The target was a DUF3553 domain-containing protein from Pseudomonadota, possibly a single domain of it.

Target sequence: MAVTSRKIAPGAKPKVTRPKKVAAAPAEVEYVSPFSVGTRVTHASFGDGEIAEITKNQLAIRFDNAGSKVILDSFVTRQRS

Starting antibody Fv, with heavy (HC) and light (LC) chains each numbered sequentially: VH: QVQLVQSGAEVKKPGSSVKVSCKASGGNFRRLALSWVRQAPGQGLEWMGWIVPLRDSTNYAQKFQGRVIITADESSNTAYMELNSLKSEDTAVYYCAKESSNVDDDGSFDINNYLLIWGQGTMVTVSS VL: DIVLTQTPLSLPVSLGDQASISCRSSQSLLHFYEDNPLHWYLQKPGQSPKLLIYKASNRASGVPDRFSGSGSGTDFTLKISRVEAEDLGVYFCSQSTLLRRLTFGAGTKLELK

Co-folded model of the target and the binder:
């Protein structure tokens, strides 16, 4: 992605002594799951199941008829009822 | 067949960072599940975390939470492990390893995974 | 946090001996699965670890049948029926329970007397 920049008029420069910036190591962005443990969900291949555990975008799901799987959360929807 | 080749040995000063690479060949890189494991000299194995490049899915061991960042670059089929605020205790061989199953087209993993294929290891020495 | 405790930490043997290594889990590994997610690796001197046994009792490809794994829940055992020189090294147990968090035992060094 190209860096967006703003043009600044010449002559507008503050005289402030500032510490040199030290490059920080990248921080991992916190992921907030759209689901909760106990939520019933549907998967296109495995049918309906219940979420047993969540870590970030990973769901441990006990499916009614397909056993237990770990599924990326973008591959399930809430079960309608 | 998947093969894992890691970057070369590094010597680092305390307080700095290291970024070890793990290039995967064979298989579908987006769907590989790759773990990072370290071993201090004469010591046992410590699991650090893992990544699946698909959806940038990661999980980290509690001991390393806040210091380790695991990433993947799909354009080069390379995973990276960055460890920050290095101390002498971080002197170790760092391994990447492929887990037994890939992410399927349906976004699923096998819950019961083990480390099937290991890279050659990267020695990181932290000394003043 | 699941802790795996290996015993013994050092196992001196003569070639031809039977060897037995224990791995005890702080929690039952059957919590979410029917299969025991307990695995064994051998690390020979100067080498990367290699898979020996997966899911408690299944030998990995190319592993001789003198290696066997057993156990369930919390107590797991790796046995070598007749130790050969190529079996010397450090054995690690590992678990891979919910959401693929892995831990390792401290290792058992199999070495000549």
């Amino acid at each position: 992605m190209a860096v967006t920049s703003r043009k600044i008029a010449p002559g507008a420069k503050p005289k402030v002594t500032r510490p040199k910036k030290v490059a920080a190591a990248p921080a991992e962005v916190e992921y907030v799951s759209p689901f909760s443990v106990g939520t019933r969900v549907t998967h296109a291949s495995f049918g309906d199941g219940e979420i047993a555990e969540i870590t970030k975008n990973q769901l441990a799901i006990r499916f009614d008829n397909a056993g237990s799987k770990v599924i990326l959360d973008s591959f399930v929807t809430r079960q309608r009822s | 067949q998947v093969q894992l080749v890691q970057s070369g040995a590094e010597v680092k000063k305390p307080g700095s960072s290291v970024k070890v690479s793990c290039k995967a060949s064979g298989g579908n890189f987006r769907r590989l599940a790759l773990s990072w494991v370290r071993q201090a000299p004469g010591q046992g194995l410590e699991w650090m975390g893992w990544i699946v490049p698909l959806r940038d899915s990661t999980n980290y061991a509690q001991k390393f939470q806040g210091r380790v960042i695991i990433t993947a670059d799909e354009s080069s089929n390379t995973a990276y492990m960055e460890l920050n605020s290095l101390k002498s205790e971080d002197t170790a061989v760092y391994y990447c390893a492929k887990e037994s199953s890939n992410v399927d087209d349906d976004g699923s993993f096998d819950i019961n995974n083990y480390l099937l294929i290991w890279g050659q290891g990267t020695m990181v020495t932290v000394s003043s | 946090d699941i802790v795996l405790t290996q015993t013994p930490l050092s196992l001196p043997v003569s070639l031809g001996d039977q060897a037995s290594i224990s791995c005890r889990s702080s929690q039952s590994l059957l919590h979410f699965y029917e299969d025991n997610p307990l695995h064994w690796y051998l690390q020979k001197p100067g080498q990367s670890p290699k898979l020996l046994i997966y899911k408690a009792s299944n030998r990995a490809s190319g592993v001789p049948d003198r290696f066997s794994g057993s156990g369930s829940g919390t107590d797991f055992t790796l046995k070598i029926s007749r130790v050969e020189a190529e079996d010397l090294g450090v054995y690690f147990c590992s678990q891979s329970t919910l959401l693929r968090r892995l831990t390792f035992g401290a290792g058992t060094k199999l070495e000549l007397k």

All structures and binding outcomes here are computed predictions, and none was measured in an experiment.

The first variant, LC H31K in CDR-L1, scored about level with the starting design. The start had no reliably predicted pose, and the new lysine found no lasting contact with the target. The swap was dropped.

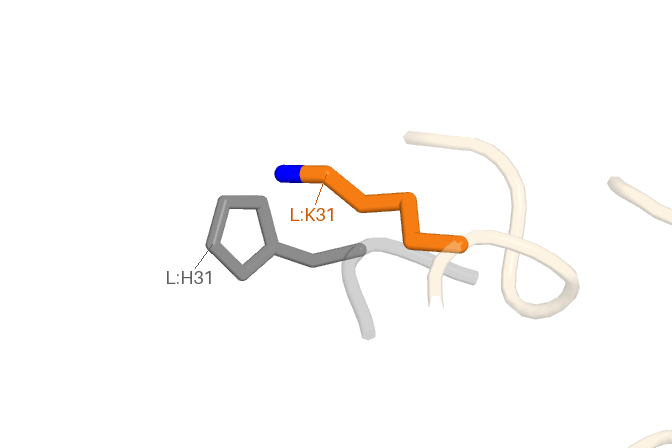
LC H31K, with the old side chain gray and the new one orange; target residues, blue in these close-ups, are too distant to appear. These views use one predicted model apiece and draw its polar contacts as dashes; the description keeps to bonds found in a majority of the models.

Pairing HC I111A with HC L116A, both in CDR-H3, also left the predicted chance of binding about the same. HC Ala111 made a backbone hydrogen bond with target Ser68 and rested against Ser68 and Lys69, while HC Ala116 had no consistent contact. These contacts brought no clear advantage, so the start remained the parent.

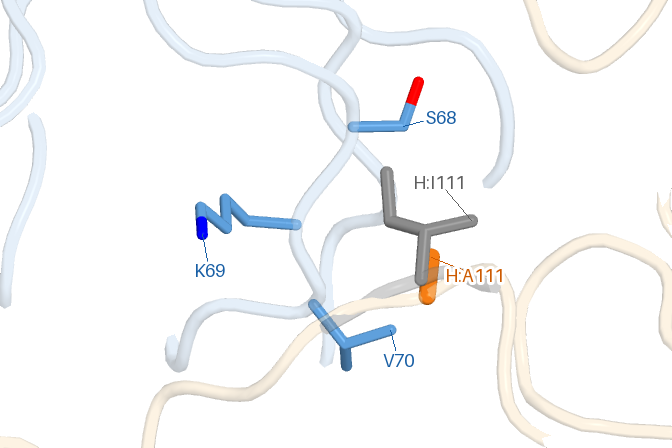
HC I111A near target Ser68, Lys69 and Val70, with the old binder overlaid on the new pose.

With LC H31E in CDR-L1 and LC L102Q in CDR-L3, the design was more likely to bind, by the model. Neither new side chain held a contact with the target, so any effect was probably indirect, perhaps through loop shape or charge. The credit could not be divided between them. This variant, which had a defined pose, became the parent.

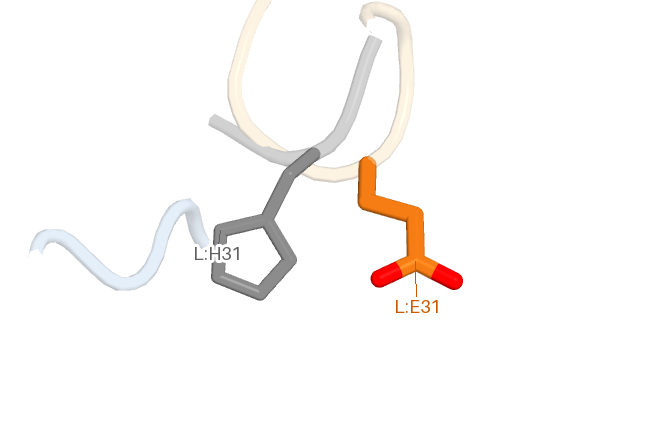
LC H31E, with the old binder overlaid on the new pose and no target residue close enough to draw.

HC R55T in CDR-H2, together with HC D105M in CDR-H3, scored far below the parent. HC Arg55 had lain against target Leu72 and Phe75 and hydrogen-bonded to Ser74, whereas HC Asp105 only grazed Phe75. The variant could not be placed reliably. Threonine lacks arginine's long, polar-tipped chain, which made that swap the likelier cause, though it was not tested alone.

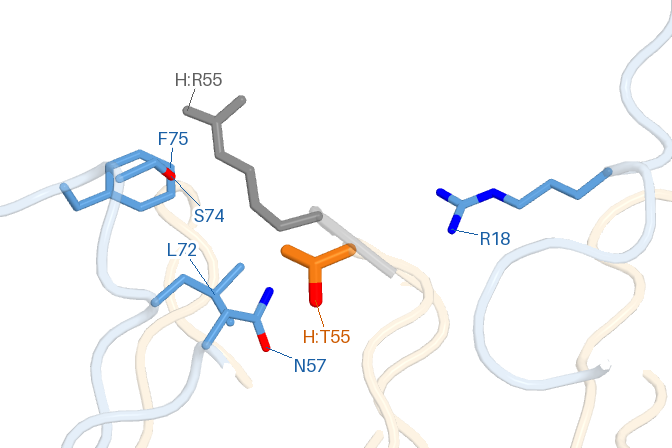
HC R55T near target Asn57, Leu72, Ser74 and Phe75.

The model rated a variant with HC S57H and HC F109L much less likely to bind. In CDR-H2, HC Ser57 had hydrogen-bonded to target Asn57 and Gln58. In CDR-H3, HC Phe109 had paired its backbone with target Val70 and covered Val70 and Leu72. No dependable pose remained. Histidine may have crowded a small polar site, or leucine may have covered the hydrophobic strand less well.

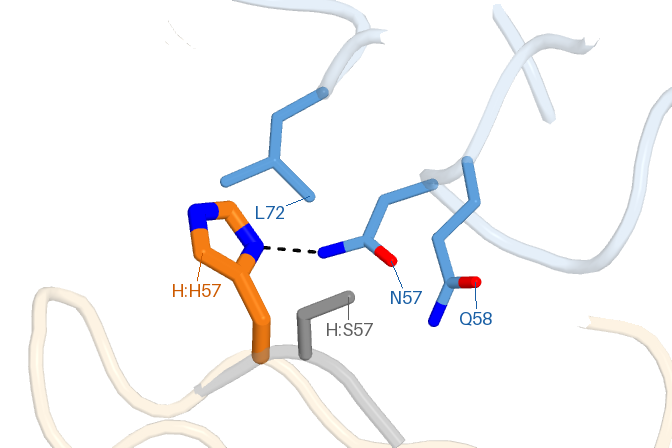
HC S57H beside target Asn57, Gln58 and Leu72.

HC I111A returned alongside LC F32Y in CDR-L1, and the pair scored above the parent. HC Ile111 had packed against target Val70, while the alanine only brushed Ser68 and Val70. LC Tyr32 lightly touched target Arg62 and Ser68, where phenylalanine had made no regular contact. The pose shifted, giving HC Asp110 a salt bridge to target Lys69 and taking HC Thr58 and Tyr60 off target Glu28. That rearrangement may have mattered more than either side chain's own contacts. Both swaps were carried forward.

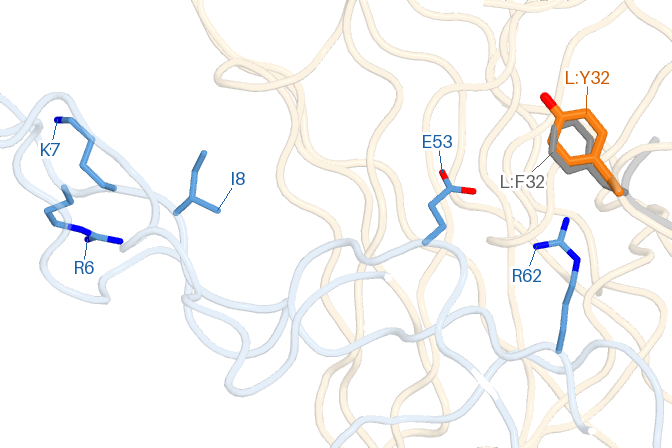
LC F32Y with nearby target residues, including Glu53 and Arg62.

Combining HC A111G with LC L99K in CDR-L3 made binding far less likely, by the model. HC Ala111 had been peripheral, but LC Leu99 had nestled against target Glu53, Ile54, Thr55, Gln58, Leu59, Ala60 and Val70. The variant had no trustworthy pose. Lysine may have brought a charge into a patch that suited a hydrocarbon, and glycine may also have loosened CDR-H3.

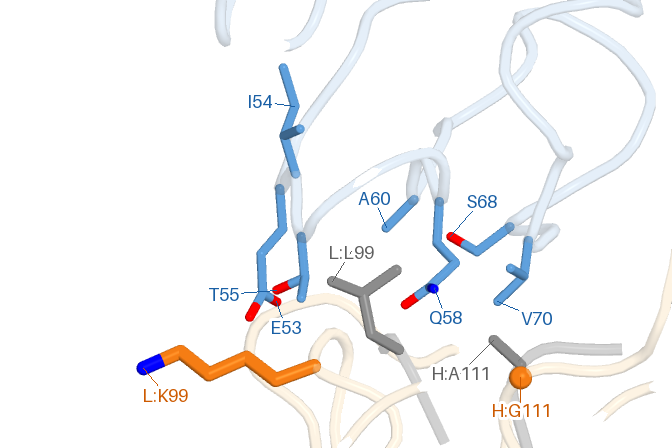
LC L99K and HC A111G overlaid on the earlier pose, near target Glu53, Thr55, Gln58, Ala60, Ser68 and Val70.

When LC L99K was paired with HC D105R instead, the variant again scored far below the parent. HC Arg105 skimmed target Phe75, as aspartate had, but LC Lys99 kept only Glu53 from leucine's broad footprint. In the shifted pose, HC Asn59 and Tyr60 gained packing on target Thr55 and Glu28, respectively. HC Asn59 lost its hydrogen bond to target Gln58, and the salt bridge to target Lys69 disappeared. The shared lysine was the natural suspect in both variants, although neither isolated it.

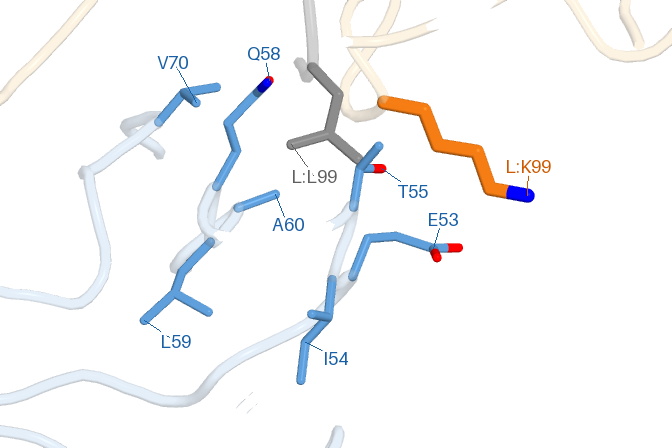
LC L99K against target Glu53, Ile54, Thr55, Gln58, Leu59, Ala60 and Val70.

The predicted likelihood of binding fell sharply with HC S108I and LC E31Q. HC Ser108 in CDR-H3 had sat against target Phe46, LC Glu31 had no steady partner, and the variant's placement became uncertain. A branched isoleucine may have been too bulky beside that ring, though losing the glutamate's charge could also have contributed.

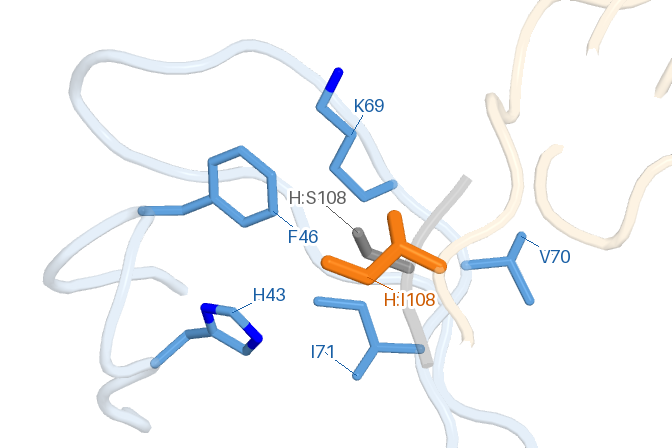
HC S108I near target His43, Phe46, Val70 and Ile71.

On its own, LC R100K in CDR-L3 scored below the parent. Arginine had leaned on target Val70, and lysine held no contact. The pose moved, breaking the hydrogen bond from HC Asn59 to target Gln58 and the salt bridge from HC Asp110 to target Lys69. Since the charge was unchanged, arginine's reach and flat tip seemed to be what counted.

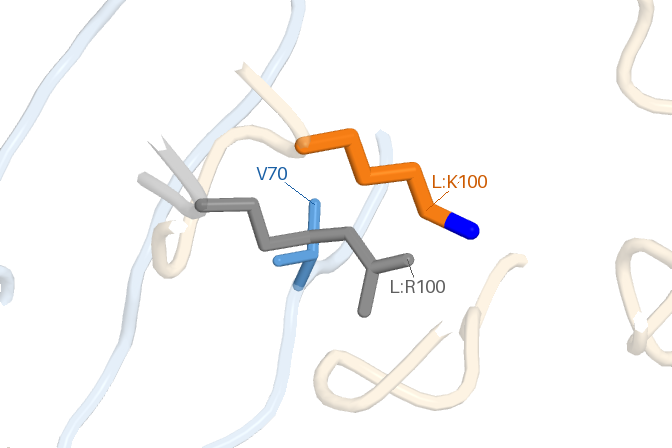
LC R100K beside target Val70.

The single swap HC D106S in CDR-H3 left the design much less likely to bind, by the model. Serine kept the backbone hydrogen bond to target His43 and touched Phe46, but gave up aspartate's packing on His43 and its hydrogen bond to Ser45. This polar corner appeared to need the carboxylate, which a shorter, neutral hydroxyl could not replace.

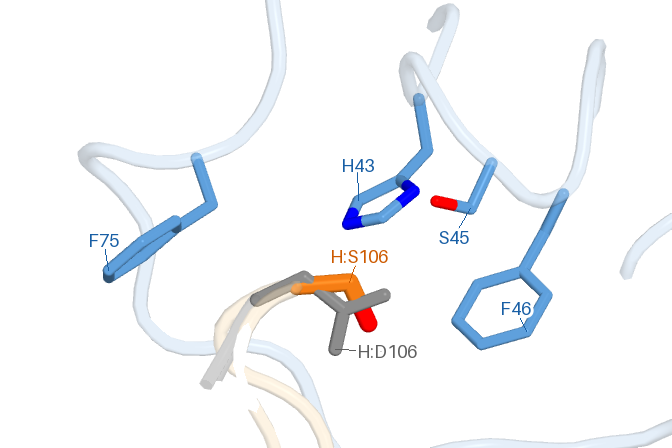
HC D106S among target His43, Ser45, Phe46 and Phe75.

A variant carrying HC D105Y and HC S108A scored below the parent. HC Tyr105 still only grazed target Phe75, and HC Ala108 still rested on target Phe46. The contacts therefore did not explain the decline.

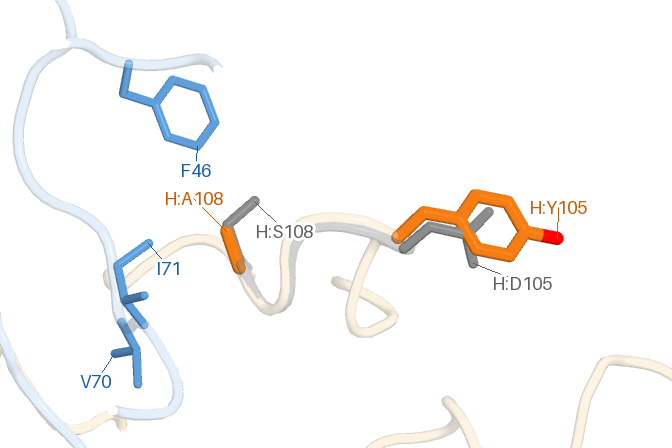
HC S108A and HC D105Y, with target Phe46, Val70 and Ile71.

HC G107S with HC F109Y, both in CDR-H3, came out far below the parent. HC Gly107 and Phe109 had made backbone-to-backbone hydrogen bonds with target Leu72 and Val70, respectively, like a strand joining the edge of a sheet. The phenyl ring had also packed on Val70. After the swaps, the model could not settle on a pose. Serine may have disturbed a backbone shape that needed glycine, or tyrosine's hydroxyl may have fitted poorly at a hydrophobic surface.

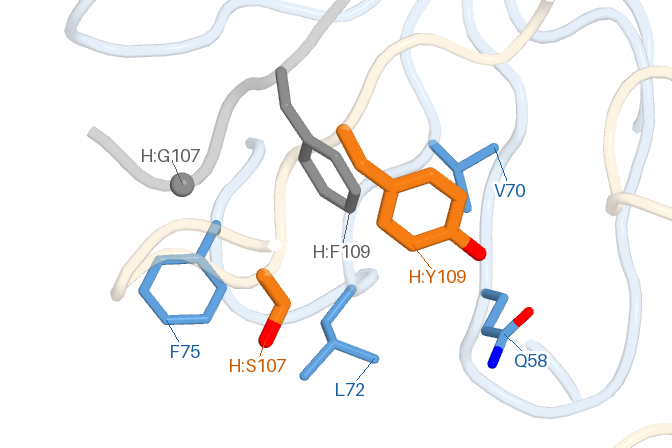
HC F109Y and HC G107S near target Gln58, Val70, Leu72 and Phe75.

Tested alone, HC L116A scored about even with the parent. Neither leucine nor alanine engaged the target consistently, which suggested that this part of CDR-H3 contributed little to the interface. The parent kept its leucine.

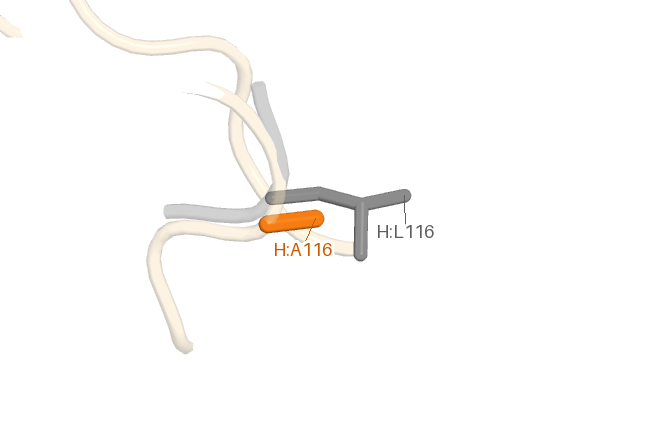
HC L116A, with no target residue near enough to show.

HC P53A in CDR-H2 made the design more likely to bind, by the model, and was kept. Neither residue made a lasting target contact. Removing proline's backbone constraint may have helped neighboring HC Leu54 and Arg55 settle against the target, but the contacts did not establish this.

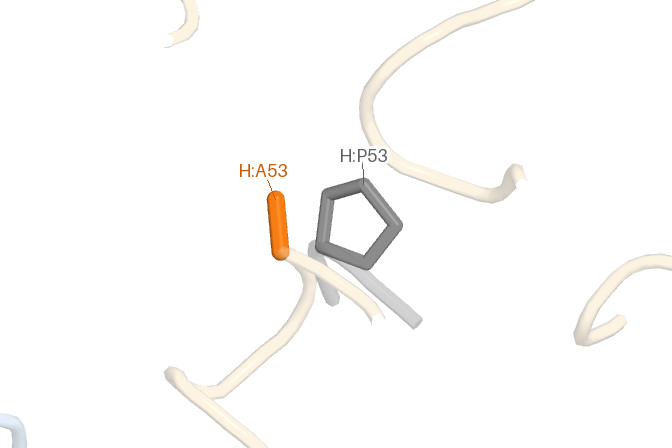
HC P53A, with no target residue within drawing range.

That variant was the best overall, combining HC P53A and I111A with LC H31E, F32Y and L102Q. In the predictions it scored far above the start, although its modelled interface was only moderately confident.

Final design: VH: QVQLVQSGAEVKKPGSSVKVSCKASGGNFRRLALSWVRQAPGQGLEWMGWIVALRDSTNYAQKFQGRVIITADESSNTAYMELNSLKSEDTAVYYCAKESSNVDDDGSFDANNYLLIWGQGTMVTVSS VL: DIVLTQTPLSLPVSLGDQASISCRSSQSLLEYYEDNPLHWYLQKPGQSPKLLIYKASNRASGVPDRFSGSGSGTDFTLKISRVEAEDLGVYFCSQSTLLRRQTFGAGTKLELK

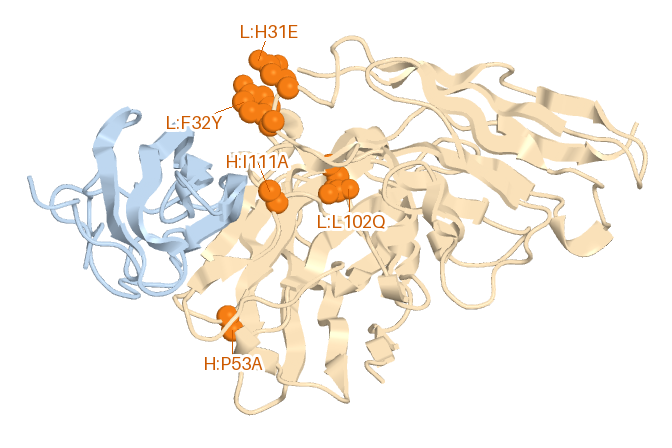
The whole final complex, with the target pale blue, the binder pale orange and side chains that differ from the start as orange spheres.

The predictions favored a binder that ran CDR-H3 along the target strand at Val70 and Leu72, with glycine at HC 107, a small serine at HC 108 beside target Phe46, and phenylalanine at HC 109. HC Asp106 anchored this loop at target His43 and Ser45. From CDR-L3, the model preferred hydrophobic Leu99 on the target patch spanning Glu53 to Ala60, and Arg100 on target Val70. The single swaps supported HC Asp106 and LC Arg100 most directly, while the other contact preferences rested on paired swaps.

In CDR-H2, Leu54 and the long Arg55 covered target Leu72 and Phe75, and Trp50 packed on target Gln58. Small polar HC Ser57, Thr58 and Asn59 hydrogen-bonded along target Lys56 to Gln58. HC framework residues Ile69, Asn84 and Ser85 also met target Pro26 or Ala23, but were never varied. The salt bridge to target Lys69 was not among the final contacts, so it could not be considered essential.

The predictions argued against lysine at LC 99 or 100, serine at HC 106, shortening HC Arg55, enlarging HC Ser57, and disturbing HC 107 to 109. Every retained swap lay at the margin of the interface or outside it, so the model favored preserving these central contacts and adjusting the loop residues around them.